Designing a minibinder for anthranilate synthase

Consider one phenylalanine on anthranilate synthase, an enzyme of tryptophan biosynthesis. Its ring projects from a helix into a largely polar site, and a 70-residue helical minibinder is designed to lie across it. All structures and binding effects here are model predictions, and none is an experimental finding.

Here is the target: MKVLVIDNYDSFVYNLVQYVGERGAEVEVRRNDVGIEGLKKVEADKIIISPGPGRPENAGVSEEVVKEFSCPILGVCLGHQVIGDVFGAKIGYARRLMHGKVSVIHHDSNGLLEGLENPFHATRYHSLVVCEDGFPACLQISARAEDGEIMGIRHRTLPIEGVQFHPESVLTGEGRKIIDNFLKI

Here is the starting binder: MEEFRRIAEELEELAEEADPYLANNFLQWLHELRTFLAQGDLVMLEAVRQNPKFQETMADARAFAERRAQ

Modelled complex:
Amino acid sequence: MKVLVIDNYDSFVYNLVQYVGERGAEVEVRRNDVGIEGLKKVEADKIIISPGPGRPENAGVSEEVVKEFSCPILGVCLGHQVIGDVFGAKIGYARRLMHGKVSVIHHDSNGLLEGLENPFHATRYHSLVVCEDGFPACLQISARAEDGEIMGIRHRTLPIEGVQFHPESVLTGEGRKIIDNFLKI
Amino acid sequence: MEEFRRIAEELEELAEEADPYLANNFLQWLHELRTFLAQGDLVMLEAVRQNPKFQETMADARAFAERRAQ
């Protein structure tokens, strides 16, 4: 199995590559400033769109990847917002700036979230979210924080999912289960 | 290690004052710095320092801090 990671200049990509590789996958990393045709030549079975600074519309090739690839796609933090933006969700201000506080996350126990504790705890670092106002019909909300903010999205028919929090960063508990579930798809 | 701790503290303080778009970038790097500081991972901390997007963020942070000081 070959996993392509779109690197939005996120230092945790190195930890993600190690974790996915330990699960027996071949990992290819490409920065977001490469062209879409070069990415198609990788012939990846699955794609992860990494966290990173900036807004989803300025995340290089990341939005094109969501639009043009048919394999399973996981979006993490910035990548989650890329998925939301591509399918018509609004990206806006979070109710509260989150600078490392632990949140209780409630979820639907499906897709990437199958077999996870419900609720579970996740650390949040963000000021932007996928907004619920005008939320597109082709997506469903898969998880929320206790403050009501969307923490996970899933496309209703395509194998595309995102999470706002960082399953790869602490490499512990429920975050690892999410990556394991993605690799099983 | 002490230099990276000071940077993390500065980014956290500035994030509370900045507009959400600018704060988002500060928070991305705050998360990385805190994680690698907690692990004592100097190799990864140096990788953050050398990241061109981190360097851009730090330039923005300095400009923002200067404007706030006036």

That phenylalanine is target F12, next to D10 and S11. The site also includes a loop from P51 to R55, a stretch from Y93 to H99, and another from Y125 to L128. The binder meets them mainly with its second helix. A script picks the replacements, all in the binder, and each trial is compared with the best design so far, which we call the parent.

We begin with Y21L and V48Q. Y21 lies against target R55, Y93 and L128, while V48 grazes target S11. Following these replacements, the complex is predicted to be less stable, and the parent stays. The variant has no reliable placement, so we cannot read its contacts. Leucine may lack the ring or polar group that suits an arginine and a tyrosine, but V48Q could also be responsible.

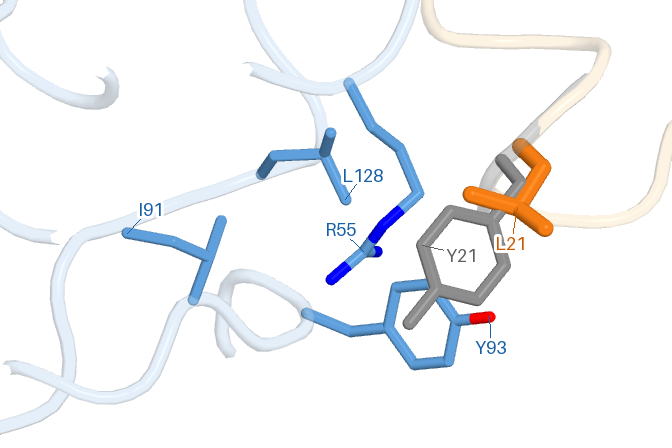
Y21L beside target R55, Y93 and L128, with the old side chain gray, the new one orange and target residues blue. Dashes in these pictures mark polar contacts in a single prediction; a bond that most other predictions lack is treated as absent in the text.

Trial 2 makes Q28F and H31Q in the second helix. Q28 hydrogen-bonds to target D10 and rests on G52 and P53; H31 touches target F12, Y125 and H166. This pair is probably tighter than the parent, by prediction, and both replacements carry forward. F28 gives up the hydrogen bond but covers target D10, P51, G52 and P53. Q31 leaves F12 and adds hydrogen bonds to target H166 and E168. Glycine and proline plausibly make a good shelf for a ring, and a flexible amide suits polar partners, though we cannot divide the credit.

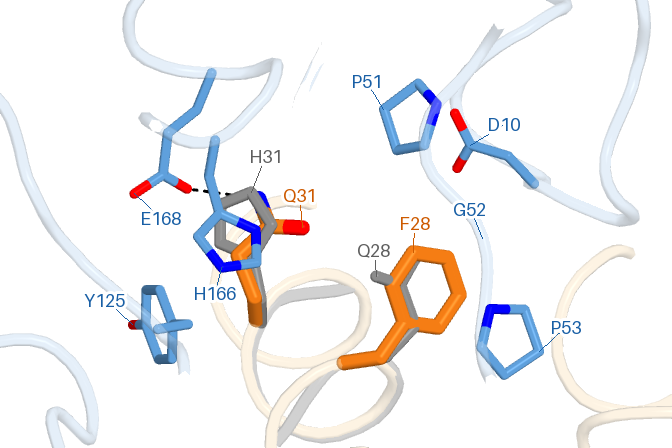
Q28F and H31Q with target D10, P51, G52, P53, Y125, H166 and E168.

Trial 3 brings E16Q and W29F. In the parent, E16 on the first helix hydrogen-bonds to target H99, and W29 leans on target P53. Once these are introduced, the predicted interaction strengthens, and this becomes the parent. Q16 now simply rests against H99, and F29 keeps the proline contact. Perhaps the smaller ring fits more easily, but the contacts do not really explain the gain.

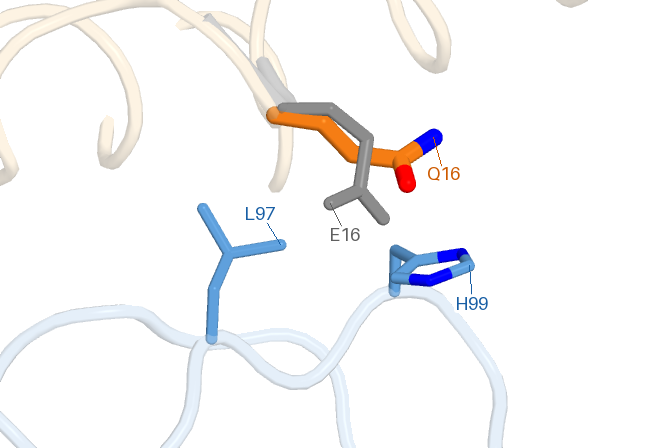
E16Q near target L97 and H99.

In trial 4 we have L30A, R34Q and K53S. L30 and R34 both lie on target Y125, and R34 hydrogen-bonds to the backbone of target H99. K53, on the fourth helix, touches target Y9 and P53. The variant is expected to bind much more weakly, so we keep the parent. No dependable arrangement emerges. All three side chains shrink, which probably uncovers Y125 and leaves the H99 backbone out of reach.

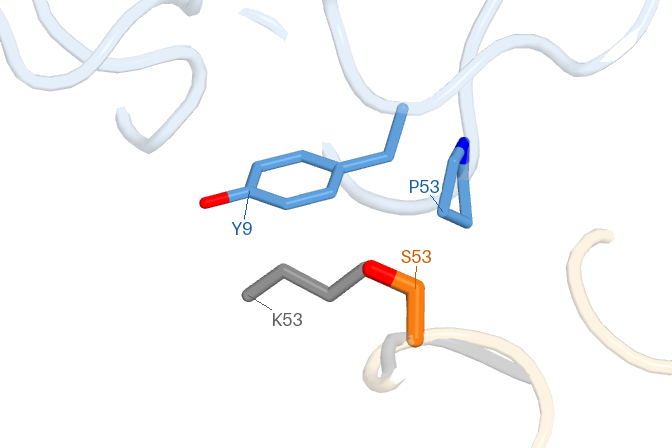
K53S near target Y9 and P53, with the variant laid onto the parent's pose.

Trial 5 pairs E32F with K53V. E32 hydrogen-bonds to the side chain and backbone of target S11 and touches F12, but sits near the like charge of target D10. K53 again rests on target Y9 and P53. The modelled complex is far less stable, and the pair is dropped. Both new residues keep the old packing, yet the bonds to S11 vanish and binder M44 leaves that serine. Removing a repulsion may not pay when a bulky ring covers polar groups.

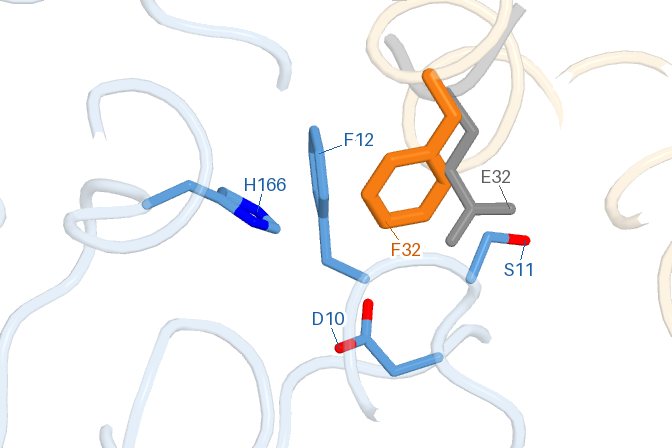
E32F among target D10, S11, F12 and H166.

Trial 6 is E12T with F29V. Binder E12 touches and hydrogen-bonds to target H99, and F29 sits on target P53. The prediction is for a much looser complex, so the parent stands. T12 touches the histidine without bonding, and V29 has no lasting contact. Binder N51 gains a hydrogen bond to target S11 as M44 loses touch with it. Both new side chains are probably too short for their jobs.

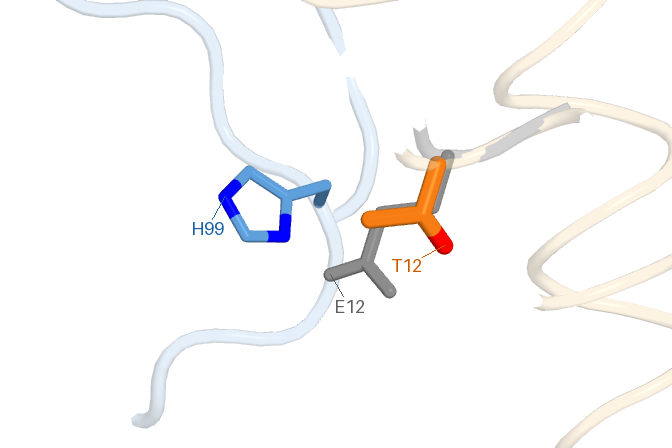
E12T beside target H99.

Trial 7 introduces A15K, N25E and K53R. A15 just brushes target L97. N25 touches target P53 and hydrogen-bonds to the G54 backbone, and K53 lies on target Y9 and P53. With these in place, the computed interaction weakens sharply, and none is kept. The binder's position becomes uncertain. One possibility is that glutamate, which cannot donate a hydrogen bond as asparagine can, suits that backbone poorly; the other replacements remain suspects too.

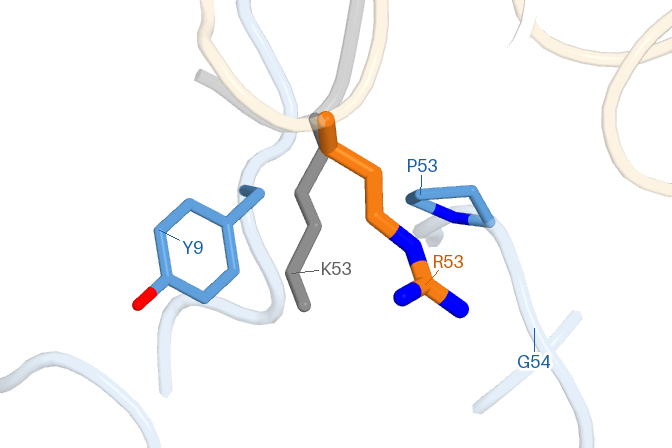
K53R near target Y9, P53 and G54, with the variant laid onto the parent's pose.

Trial 8 takes L27Y and E32L. L27 nestles among target L97, H99, H126 and S127, while E32 bonds to target S11 and touches F12. Predicted binding is much weaker, and the parent remains. Y27 retains only H99, and L32 only F12. Notice that binder E12 and Q16 lose H99 as well. Tyrosine may be too large for the leucine's niche, pushing the first helix away, while L32 offers the serine no polar partner.

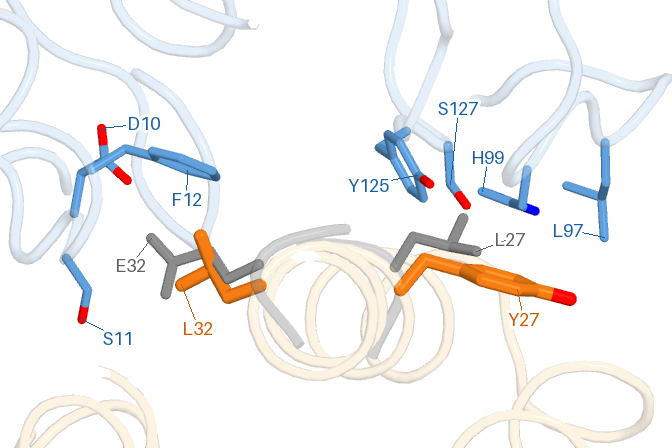
L27Y and E32L with target D10, S11, F12, L97, H99, Y125 and S127.

Trial 9 makes D41S, in a loop, and V43A, in the third helix. Neither original residue has a lasting target contact. The complex is predicted to be about equally stable, and the parent stays. The new residues also stay clear of the target, which presumably explains it. Binder M44 loses target S11 here too, so that loss alone seems unlikely to explain the earlier setbacks.

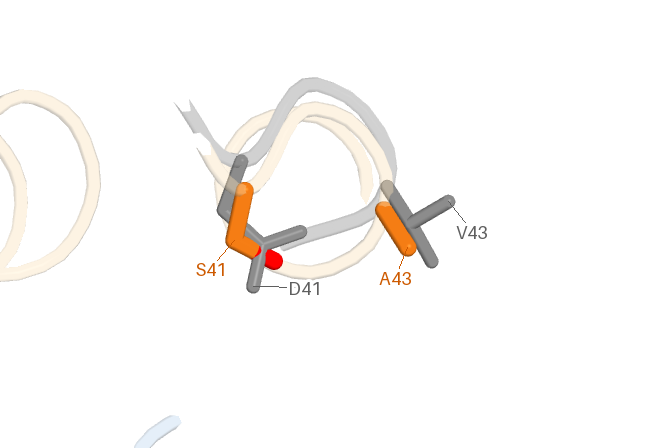
D41S and V43A, with no target residue close enough to be drawn.

Trial 10 combines Q16N, A23M and L30Q. Q16 rests on target H99, A23 skims target L97 and S127, and L30 lies on target Y125. The model puts this well on the looser side of the parent, and we discard it. It finds no convincing docking. Methionine may crowd the space that alanine occupies, and glutamine may be a poorer partner for the tyrosine ring.

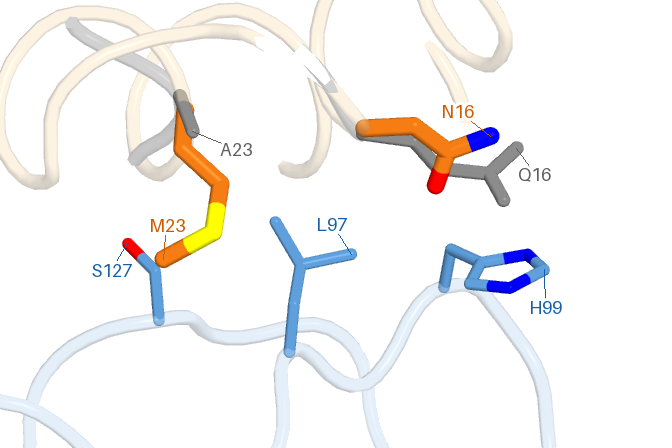
Q16N and A23M near target L97, H99 and S127, with the variant laid onto the parent's pose.

Trial 11 is P20L and L30I. P20, early in the second helix, rests on target Y93, and its backbone hydrogen-bonds to target S127. L30 covers target Y125. Once these are introduced, the predicted interaction weakens greatly, leaving the parent in place. There is no trustworthy pose to inspect. Proline may set the shape of the helix's start, and isoleucine, branching close to the backbone, may not reproduce leucine's fit.

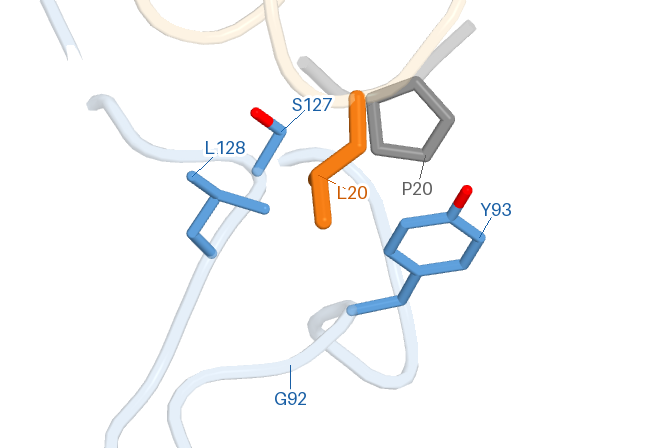
P20L near target Y93, S127 and L128, with the variant laid onto the parent's pose.

Trial 12 brings F28N, E32Y and Q39F. F28 covers target D10 and P51 through P53, E32 bonds to target S11, and Q39 has no regular partner. This binder is expected to bind far more weakly and is set aside. Yet it has new contacts: Y32 hydrogen-bonds to target D10 and keeps the S11 backbone bond, F39 reaches target V170, and Q31 touches target F12. Meanwhile N28 retains only G52 and P53, and M44 leaves S11. The lost ring at 28 and added bulk at 32 probably outweigh the gains.

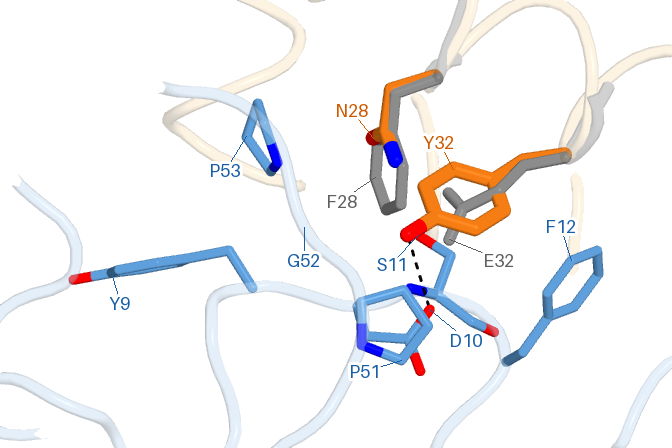
E32Y and F28N with target D10, S11, F12, P51, G52 and P53.

Trial 13 makes A23T, F28L and L30E. A23 lightly touches target L97 and S127, F28 lies on the target's glycine and proline shelf, and L30 meets target Y125. The computed complex is much less stable, so nothing carries forward. Its geometry is unresolved. Burying a charge against Y125 could be costly, as could losing the flat ring or enlarging the alanine.

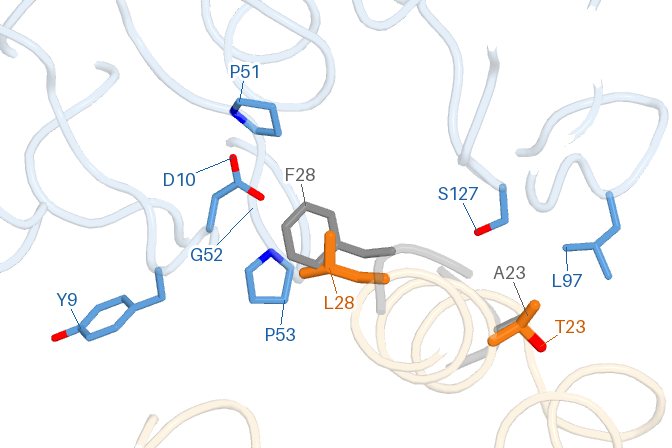
F28L and A23T with target D10, P51, G52, P53, L97 and S127.

Trial 14 has F29Y, E32W and N51Q. F29 touches target P53, E32 bonds to target S11, and N51, in a loop, hydrogen-bonds to the backbone of target Y9. The prediction is far looser than the parent, which we retain. Y29 keeps the proline. W32 bonds to target D10 and touches S11, F12 and H166, but the serine hydrogen bonds go. Q51 only grazes target Y9 and S11, and binder M44 and P52 lose their contacts with those residues. The tryptophan may wedge this end of the binder away.

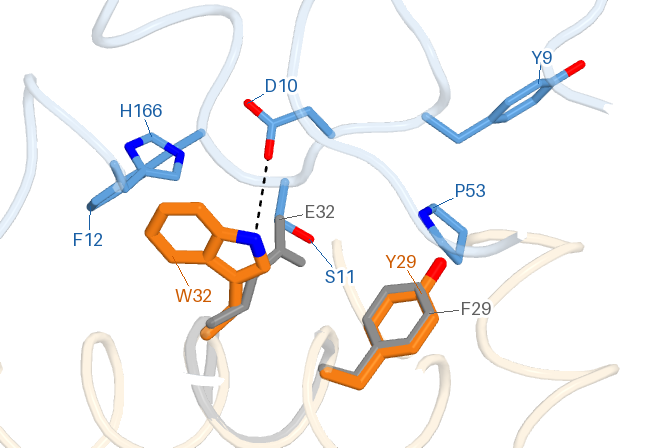
E32W and F29Y with target Y9, D10, S11, F12, P53 and H166.

Trial 15 introduces Y21D, E32N and Q39R. Y21 lies against target R55, Y93 and L128, E32 bonds to target S11 near D10, and Q39 has no regular partner. With these replacements, the predicted interaction strengthens, and we have a new parent. D21 forms a salt bridge with target R55 and a hydrogen bond with Y93. R39 lies on target F12 and forms a salt bridge with E168. N32 only brushes target D10, S11 and F12, and Q31 stops packing against target H166. The likely theme is charge matching at both ends of the helix, with a repulsion removed without added bulk, though no replacement is tested alone.

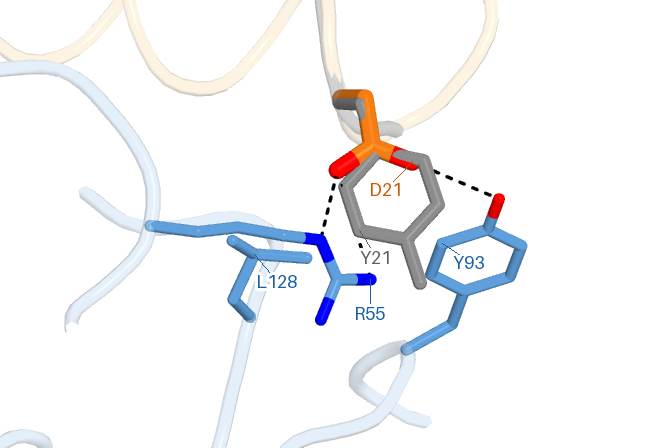
Y21D beside target R55, Y93 and L128.

Trial 16 pairs A23N with F28P. A23 skims target L97 and S127, and F28 covers target D10 and P51 through P53. The variant is predicted to bind much more weakly, and the parent stays. No credible placement is found. Proline in mid-helix probably distorts the backbone as well as removing the ring, and asparagine may crowd position 23.

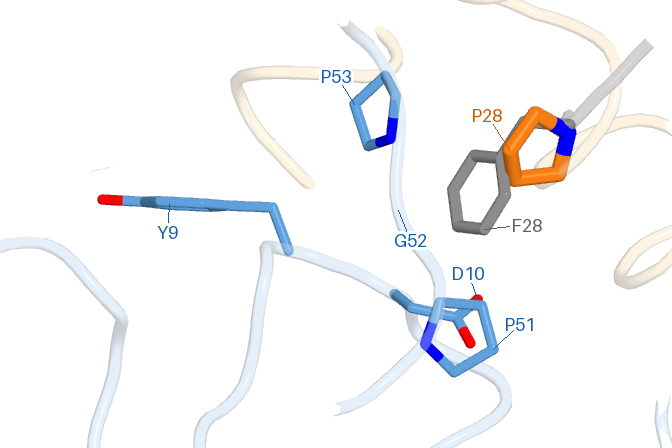
F28P near target D10, P51, G52 and P53.

The best design is therefore that of trial 15, carrying E16Q, Y21D, Q28F, W29F, H31Q, E32N and Q39R. It is predicted to bind far better than the start, with a confidently modelled interface.

Here is its sequence: MEEFRRIAEELEELAQEADPDLANNFLFFLQNLRTFLARGDLVMLEAVRQNPKFQETMADARAFAERRAQ

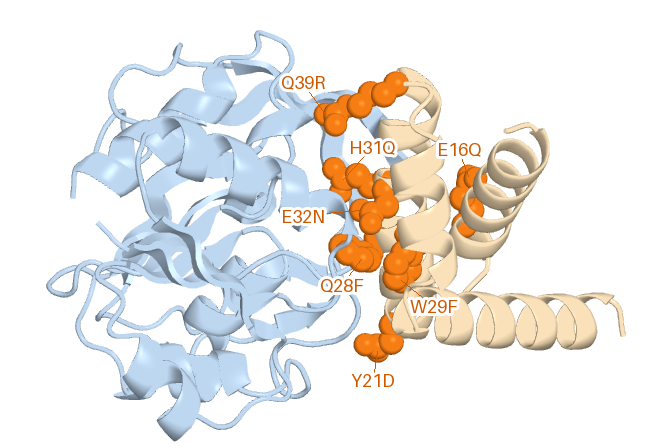
The final complex, with the target pale blue, the binder pale orange and side chains that differ from the start as orange spheres.

So what does this target want? Remembering that replacements always came in groups, the predictions favor a second helix with hydrophobic contacts in the middle and matched charges at its ends. That means phenylalanines at binder positions 28 and 29 on the target loop around P53, leucine at 27 in the niche by target H99, and leucine at 30 with glutamine at 31 on target Y125. It means an acid at 21 for target R55 and an arginine at 39 for target E168 and F12. Around these, the best design keeps P20 on target Y93 and hydrogen bonds from E12 and R34 to target H99, from N24 and N25 to target G54, and from N51 to target Y9.

The predictions favor a small, neutral, polar residue at 32 and disfavor large hydrophobic or aromatic ones there. They also argue against enlarging A23 or L27 and against giving up F28, L30 or K53, although those changes share the blame with their companions. Positions 41 and 43, away from the target, appear to tolerate smaller side chains.